# Designing a nanobody against HspR

The target is the HspR transcriptional repressor from Chloroflexota.

Target sequence: MLVMLPYAVRIMMDAKYTMYVTVAMTGIEAHRIRRYEAAGLLSPSRSDGKHRLFSDSDIEVIQEITVLVNRGVNFEGVRHILALRRGEDV

Starting nanobody, numbered sequentially along the chain: EVQLVESGGGLVQPGGSLRLSCVGSGRPISDYSMGWYRQAPGQEPEFLARILRLGILKYADSVKGRFTISRDLAKSTVYLQMDYLKPEDTAVYYCNARDPYRKTEAWGQGTQVTVSS

Backbone model:
């Protein structure tokens, strides 16, 4: 029992990154990240309904998708692998 | 579920160094993004450092250049090397594991670091 880490910790842990910062952190181009989102592999939040904001978890997913795609896995295969990692249907 | 145990806290003089360890058990820490946070009495908790599953390192500006996160996957351990410590670094330090796919987190119980002359 850590005294219920406060709500403010969760907000700070949900640090949000713009597309520009995300590209800088990952080295993965914005057009690839946009294609992942369009394919439903990624669902970043939006600032004021318009600007994408990526969480730390989104960064991890972007990196993993890119590794799989670079190894020749198509988006349907990627979708299946991500579902398995989320513990779905297994 | 991963379980986390921190160690390495203690009393240190200003300008000194400490290395914190966080040992994970139950599941491999390679499955998680691993991070360090701290909380001083009367203050909001503060993010310090995180190592993402595939190796991206993140640091809070307040500790950049003084603190270094690293891990040894074979020992299931994540480290926080803290150099050039200041009295303002006095806090309870917490280890965190985040599974970005299952959206789950685990926390250690914390280790006290006190920087005082």
């Amino acid at each position: 029992m850590l005294v219920m880490l406060p709500y403010a910790v969760r907000i700070m842990m949900d640090a949000k990154y713009t597309m520009y910062v995300t590209v800088a952190m990952t080295g993965i181009e914005a057009h690839r990240i946009r294609r992942y989102e369009a394919a439903g592999l990624l669902s970043p939040s939006r600032s004021d309904g318009k600007h994408r904001l990526f969480s730390d978890s989104d960064i991890e997913v972007i990196q993993e998708i890119t590794v799989l795609v670079n190894r020749g896995v198509n988006f349907e295969g990627v979708r299946h692998i991500l579902a398995l990692r989320r513990g779905e249907d297994v | 579920e991963v379980q986390l145990v921190e160690s390495g806290g203690g009393l240190v003089q200003p300008g000194g160094s400490l290395r914190l360890s966080c040992v994970g058990s139950g599941r491999p820490i390679s499955d998680y993004s691993m991070g360090w946070y701290r909380q001083a009495p009367g203050q909001e908790p503060e993010f310090l450092a995180r190592i993402l599953r595939l190796g991206i390192l993140k640091y809070a500006d307040s500790v950049k250049g003084r603190f270094t996160i690293s891990r040894d996957l074979a020992k299931s351990t994540v480290y926080l090397q803290m150099d050039y410590l200041k009295p303002e670094d006095t806090a309870v330090y917490y280890c965190n594991a985040r599974d970005p796919y299952r959206k789950t987190e685990a926390w250690g119980q914390g280790t006290q670091v006190t920087v005082s002359s």

All structures and binding outcomes here are computed predictions, not experimental measurements.

## The binder's CDR2 and CDR3 loops

Round 1 changes leucine 52 to serine and lysine 103 to proline. The binder's Leu52 rests against target Glu60, while its Lys103 has no steady partner. Predicted binding drops sharply relative to the parent, the best design so far, and the variant cannot be reliably placed on the target. Serine may offer too little surface, or proline may distort CDR3, but the two effects cannot be separated.

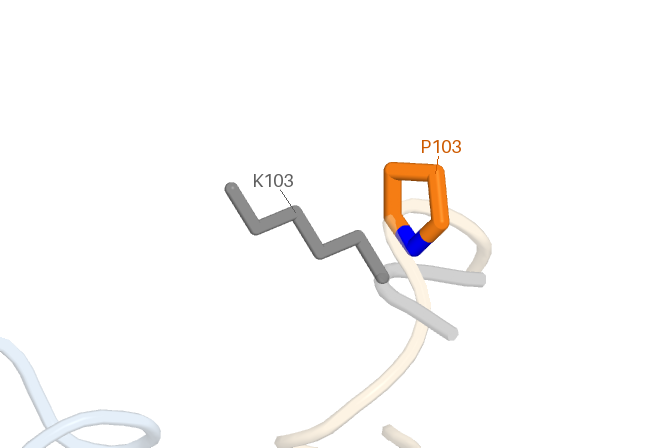
Lysine 103 to proline, overlaid on the parent's pose, with the old side chain gray and the new one orange; target residues, blue in other close-ups, are too distant to appear. Dashes in these pictures mark polar contacts in a single prediction; the description keeps to bonds found in a majority of the models.

Round 2 changes arginine 102 to leucine, at a CDR3 position lying against target Arg86. The mutant is predicted to roughly match the parent, which stays in place. Leu102 still meets Arg86, but the binder shifts: its Lys103 gains a salt bridge to target Asp58, while its Tyr101 loses contact with target Glu64 and Arg85. The gains and losses plausibly cancel.

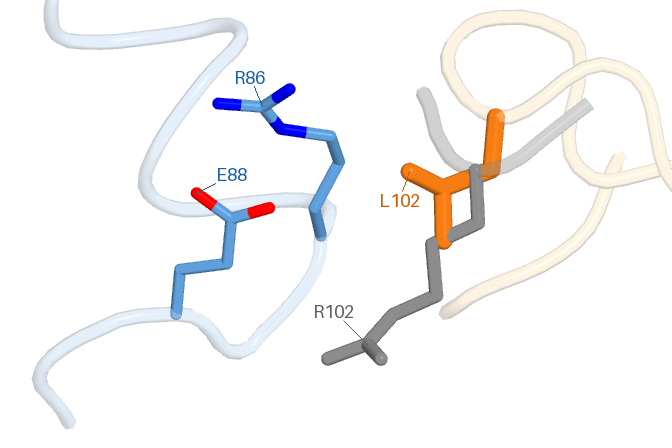
Arginine 102 to leucine near target Arg86 and Glu88, with the parent overlaid on the new pose.

Round 3 changes arginine 50 to tyrosine in CDR2, where the arginine makes no consistent target contact. The predicted effect is that binding gets neither stronger nor weaker, and the mutation is not kept. In a shifted pose, Tyr50 reaches target Met13, but binder Arg102 leaves target Arg86. This looks like another even trade.

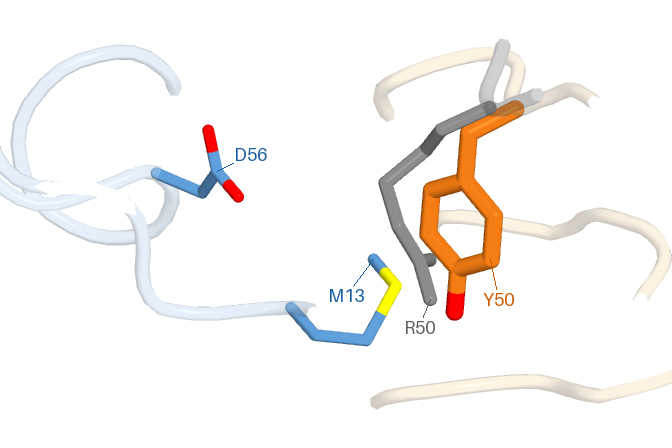
Arginine 50 to tyrosine, with target Met13 and Asp56.

Round 4 changes leucine 57 to isoleucine, at another CDR2 position without a steady target partner. Under this mutation, predicted affinity moves upward, and Ile57 is carried forward. It makes no lasting contact either, and binder Ser33 even loses its hydrogen bond to target Glu60, so the contacts do not explain the gain. Isoleucine branches closer to the backbone and might steady the local structure.

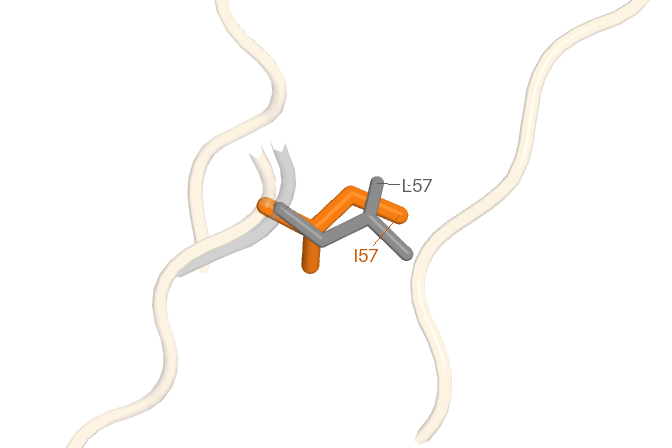
Leucine 57 to isoleucine, with no target residue near enough to draw.

## Around the target's Glu60 and Glu64

Round 5 changes tyrosine 101 to glutamine. This CDR3 ring nestles among the target's helical residues Val61, Glu64, Leu82, Arg85 and Arg86. When introduced into the parent, the mutation severely impairs predicted binding and leaves no dependable pose. A flexible amide probably cannot replace the broad, flat surface of a ring.

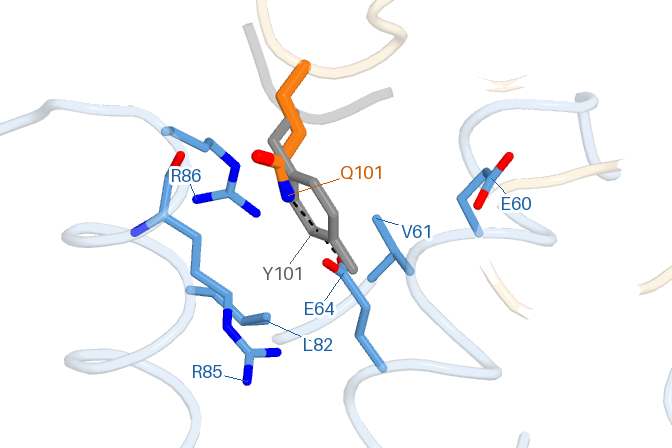
Tyrosine 101 to glutamine among target Glu60, Val61, Glu64, Leu82, Arg85 and Arg86.

Round 6 changes leucine 52 to threonine and asparagine 96 to phenylalanine. In this parent, Leu52 contacts target Ile59 and Glu60, and Asn96 just grazes target Met13. Binding rises, according to the model, and both mutations join Ile57 in the new parent.

Thr52 stays against Glu60, while Phe96 finds no steady partner. Binder Ser33 regains its hydrogen bond to Glu60, and binder Arg53 gives up its Glu60 contacts to settle, along with neighbouring Leu54, against target Glu64. The smaller threonine may let CDR2 reseat itself, though neither mutation can be credited alone.

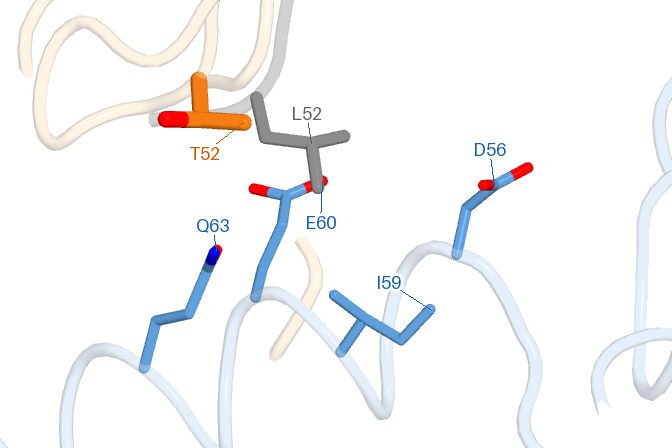
Leucine 52 to threonine, with target Asp56, Ile59, Glu60 and Gln63.

Round 7 changes aspartate 99 to serine and tyrosine 101 to asparagine. Asp99 only brushes target Arg85, whereas Tyr101 retains its surrounding contacts and now hydrogen bonds to target Glu64. This binder is predicted to fall far short of the parent, and no convincing complex emerges. Losing the ring is a likely cause, given round 5, but Ser99 may contribute.

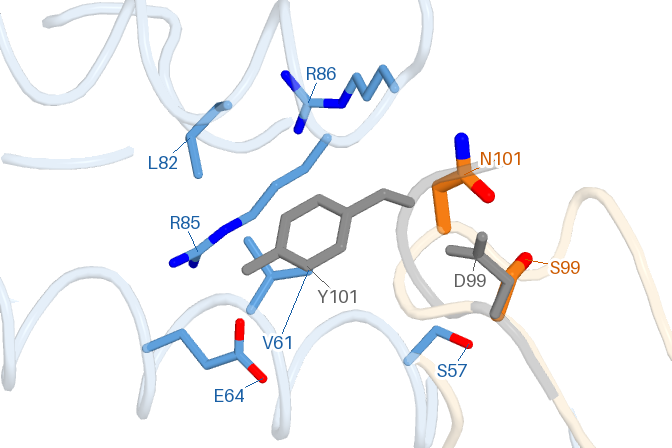
Tyrosine 101 to asparagine and aspartate 99 to serine, overlaid on the parent's pose, with target Ser57, Val61, Glu64, Leu82, Arg85 and Arg86.

## CDR3 and the target's Arg85 and Arg86

Round 8 changes tyrosine 101 to histidine and glutamate 105 to glutamine. Tyr101 spans from target Val61 and Glu64 to Leu82, Arg85 and Arg86, while binder Glu105 has no persistent contact. The predicted effect is much weaker binding. With no trustworthy pose to inspect, the cause could be the smaller ring, the lost negative charge or both.

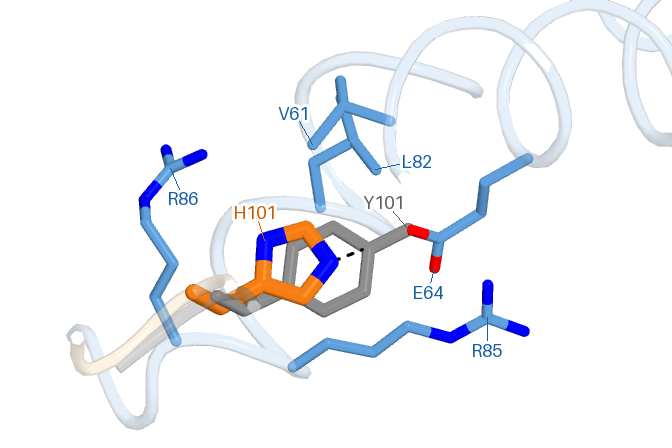
Tyrosine 101 to histidine, with target Val61, Glu64, Leu82, Arg85 and Arg86.

Round 9 changes arginine 102 to leucine and glutamate 105 to isoleucine. Of the old residues, only Arg102 steadily touches the target, at Arg86. Under this pair, computed affinity moves steeply downward, and the binder's placement becomes uncertain. Replacing charged residues with greasy ones may unsettle CDR3. Leu102 is tolerated in round 2, but on a different parent, so Ile105 cannot simply take the blame.

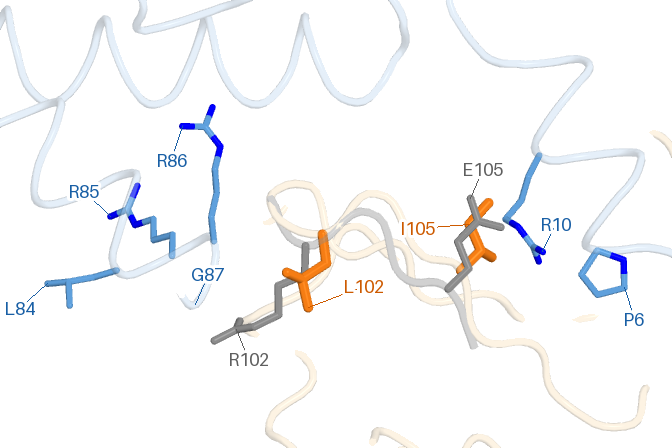
Arginine 102 to leucine and glutamate 105 to isoleucine, overlaid on the parent's pose, with target Pro6, Arg10 and Leu84 through Gly87.

Round 10 changes tyrosine 101 to histidine alone, again replacing the ring that lies between target Glu64 and Arg86. In this parent, the mutation greatly impairs modelled binding. His101 keeps the hydrogen bond to Glu64 and still meets target Arg85 and Arg86, but no longer reaches target Val61 or Leu82. The pose shifts, and binder Arg53 stops nestling against Glu64. This version of the binder seems unable to make up for the lost hydrophobic contact.

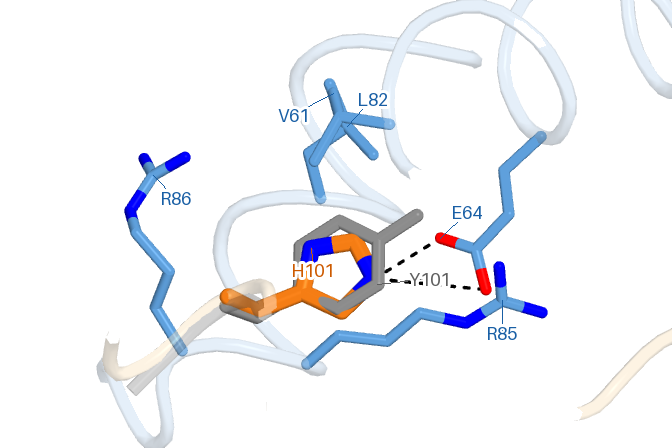
Tyrosine 101 to histidine as a single mutation, beside target Val61, Glu64, Leu82, Arg85 and Arg86.

## The base of CDR3 and the tip of CDR2

Round 11 changes glutamate 105 to asparagine, replacing a side chain with no steady hold on the target. Predicted binding drops heavily, and no well-defined pose remains. Direct contacts do not account for this. The glutamate's charge or length may help organize CDR3, which could also contribute to the losses in rounds 8 and 9.

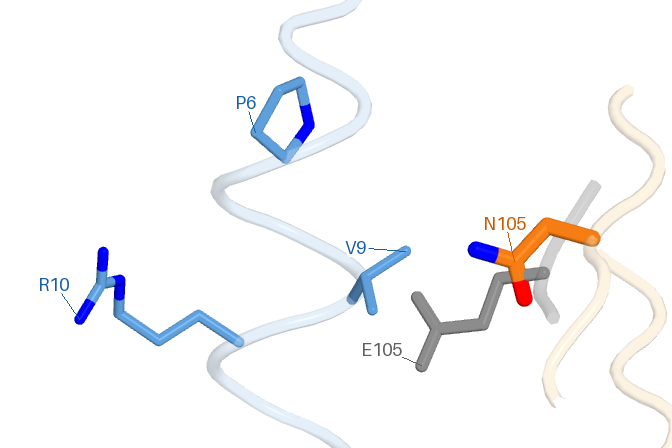
Glutamate 105 to asparagine, with target Pro6, Val9 and Arg10.

Round 12 changes leucine 54 to proline and glutamate 105 to aspartate. Leu54 lies across Gln63, Glu64 and Val67 on a target helix, and Glu105 still has no regular partner. The variant is expected to underperform the parent by a wide margin, with no reliable binding position. Aspartate keeps the charge but shortens its reach, while proline constrains the backbone and removes leucine's projecting surface. Either could be responsible.

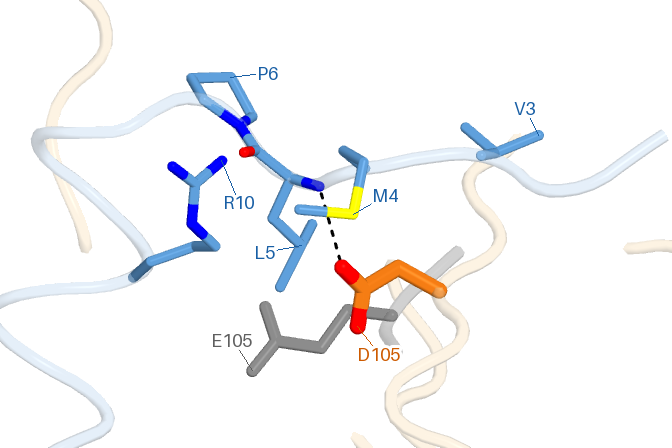
Glutamate 105 to aspartate, with target Val3 through Pro6 and Arg10.

Round 13 changes leucine 54 to phenylalanine and glutamate 105 to tyrosine, putting rings in place of the same helix-facing leucine and unpartnered glutamate. The computed effect is weaker binding, though the loss is less severe than in round 12.

Phe54 keeps leucine's partners, Tyr105 reaches target Leu5, and binder Arg50 gains a salt bridge to target Asp56. However, binder Ser33 loses its hydrogen bond to target Glu60, and binder Arg53 its close fit against target Glu64. The added contacts apparently do not repay what is disturbed.

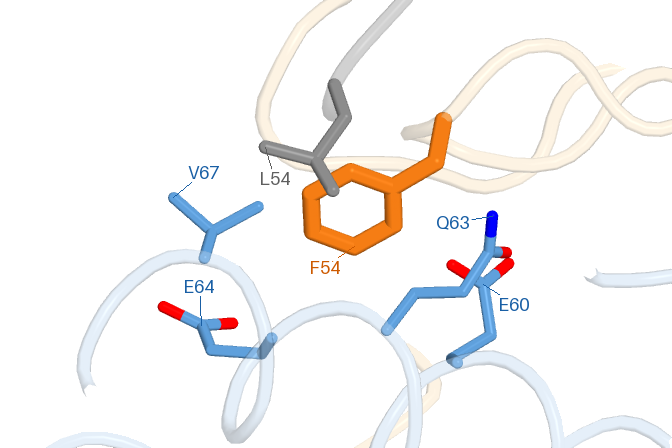
Leucine 54 to phenylalanine, with target Glu60, Gln63, Glu64 and Val67.

## CDR3 along the target's charged helices

Round 14 changes proline 100 to lysine and tyrosine 101 to leucine. Pro100 sits against target Ser57 and Glu60, and Tyr101 fills the adjoining site by target Val61 and Glu64. Together, the mutations badly impair predicted binding and leave the pose unresolved. Lysine might seem suited to this acidic surface, but losing a rigid proline and an aromatic ring probably outweighs any attraction.

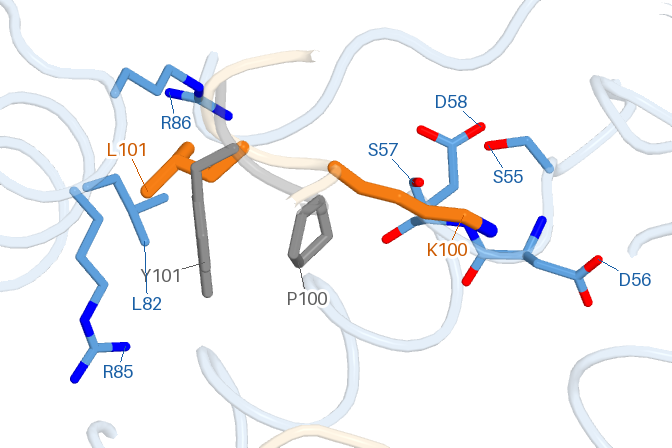
Tyrosine 101 to leucine and proline 100 to lysine, overlaid on the parent's pose, with target Ser55 through Asp58, Leu82, Arg85 and Arg86.

Round 15 changes arginine 102 to leucine alone, revisiting the contact with target Arg86 on the parent from round 6. Modelled binding falls sharply. Leu102 still touches Arg86, but the pose moves. Despite new hydrogen bonds elsewhere, binder Arg53 and Tyr101 lose their snug contact with target Glu64, and binder Leu54 leaves target Gln63. The contrast with round 2 suggests that the intervening mutations make the binder more dependent on Arg102.

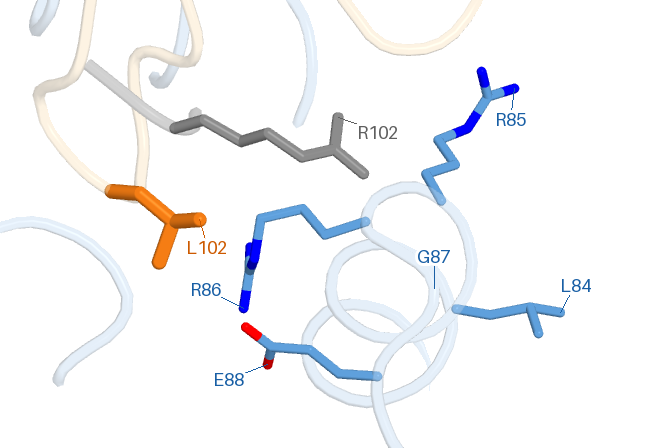
Arginine 102 to leucine, with target Leu84 through Glu88.

Round 16 changes isoleucine 56 to glutamine and arginine 98 to valine. Both old residues make only glancing contact, Ile56 with target Gln63 and Arg98 with target Met13, Asp56 and Ser57. Under these mutations, expected affinity moves far downward.

In the shifted complex, Gln56 hydrogen bonds to the backbone of target Met25, and Val98 lies against target Ala8, Val9 and Met12. Binder Arg53 again loses its fit against target Glu64. Removing a positive charge near Asp56 may encourage a poorer orientation, although Gln56 could share the blame.

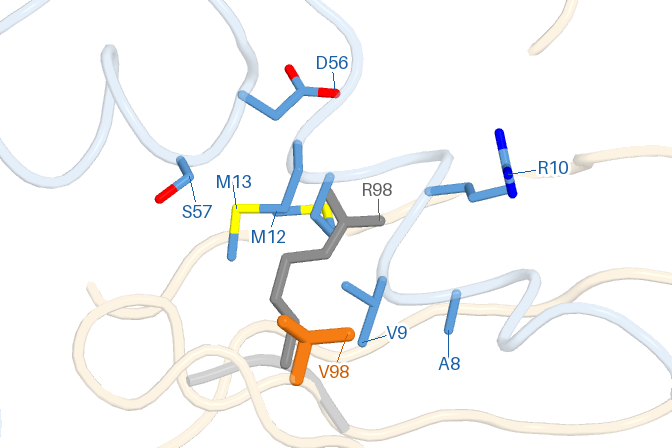
Arginine 98 to valine, with target Ala8, Val9, Arg10, Met12, Met13, Asp56 and Ser57.

Round 17 changes phenylalanine 96 back to asparagine and tyrosine 101 to histidine. Phe96 has no steady target contact, while Tyr101 touches target Val61, Glu64, Leu82, Arg85 and Arg86. Introduced together, the mutations improve predicted binding, and this variant becomes the parent.

His101 makes the same contacts as in round 10, and Asn96 has no regular partner. This time, though, the shifted pose brings salt bridges from binder Arg98 to target Asp56 and from binder Lys103 to target Asp58. Only position 96 distinguishes this variant from that of round 10, so histidine's value depends on it. Asparagine perhaps lets CDR3 settle where its positive charges meet the aspartates.

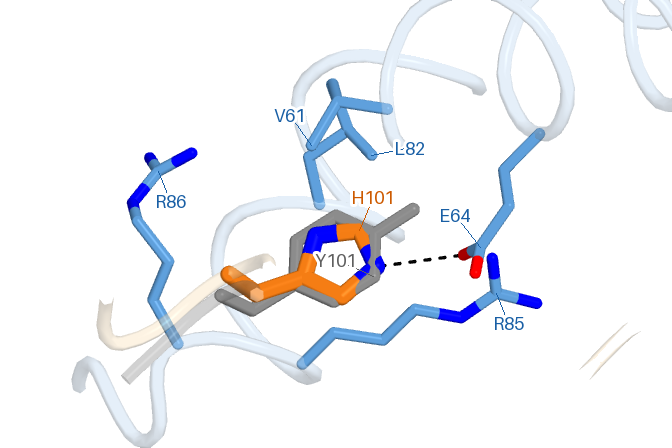
Tyrosine 101 to histidine, shown with target Val61, Glu64, Leu82, Arg85 and Arg86.

Round 18 changes proline 100 to asparagine and histidine 101 to valine. Pro100 rests on target Ser57 and Glu60, and His101 engages target Glu64, Arg85 and Arg86. The predicted effect is far weaker binding, so the parent stands. Asn100 hydrogen bonds to Ser57 and Glu60, but Val101 moves to target Ala83. As the binder shifts, its Arg53 loses the salt bridge to Glu64 and its Leu54 leaves target Gln63 and Val67. The proline and ring together probably help keep both loops aligned.

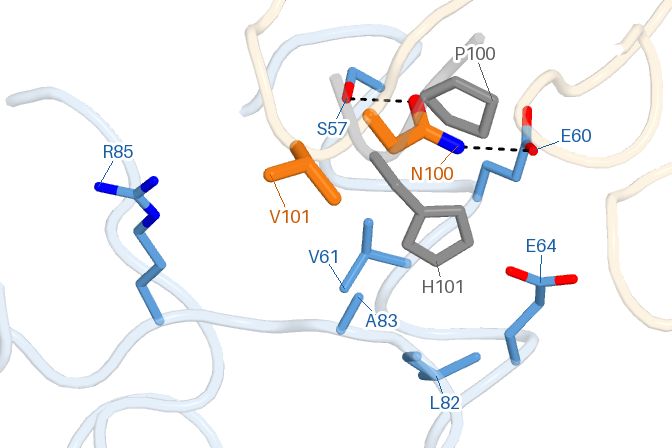
Proline 100 to asparagine and histidine 101 to valine, with target Ser57, Glu60, Val61, Glu64, Leu82, Ala83 and Arg85.

## The whole interface

The best design comes from round 17 and is predicted to bind far better than the starting nanobody. It carries leucine 52 to threonine, leucine 57 to isoleucine and tyrosine 101 to histidine, with the original Asn96 restored.

Final sequence: EVQLVESGGGLVQPGGSLRLSCVGSGRPISDYSMGWYRQAPGQEPEFLARITRLGIIKYADSVKGRFTISRDLAKSTVYLQMDYLKPEDTAVYYCNARDPHRKTEAWGQGTQVTVSS

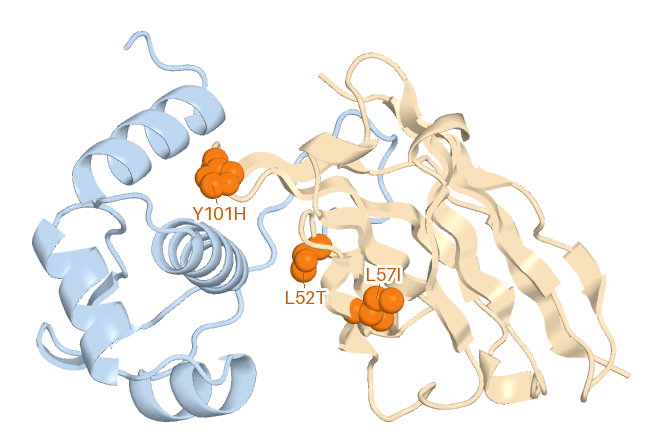
The final complex, with the target pale blue, the binder pale orange and the side chains that differ from the start as orange spheres.

The predictions favor a binder that meets HspR's acidic helical surface with positive charges and hydrogen bonds. Binder Arg98 pairs with target Asp56 and Glu60, binder Lys103 with target Asp58, and binder Arg53 with target Glu64, despite the like charge of target Arg85 nearby. The binder's compact Ser33, Thr52 and Pro100 gather around Glu60, while its Leu54 lays a hydrophobic side chain across target Gln63, Glu64 and Val67.

At binder position 101, they favor a ring that can hydrogen bond to Glu64 and lie against target Arg85 and Arg86: tyrosine, or histidine when position 96 is asparagine. They also favor keeping the binder's Arg102, along with Ile57 and Glu105, which matter without steady target contact.

The choices to avoid are nonaromatic residues at 101, His101 combined with Phe96, and replacements for Glu105. New prolines at 54 or 103 and the removal of Pro100 or Arg98 also look risky, though each appears only alongside another mutation. Above all, the predictions discourage trading the fit around target Glu64 for extra contacts elsewhere.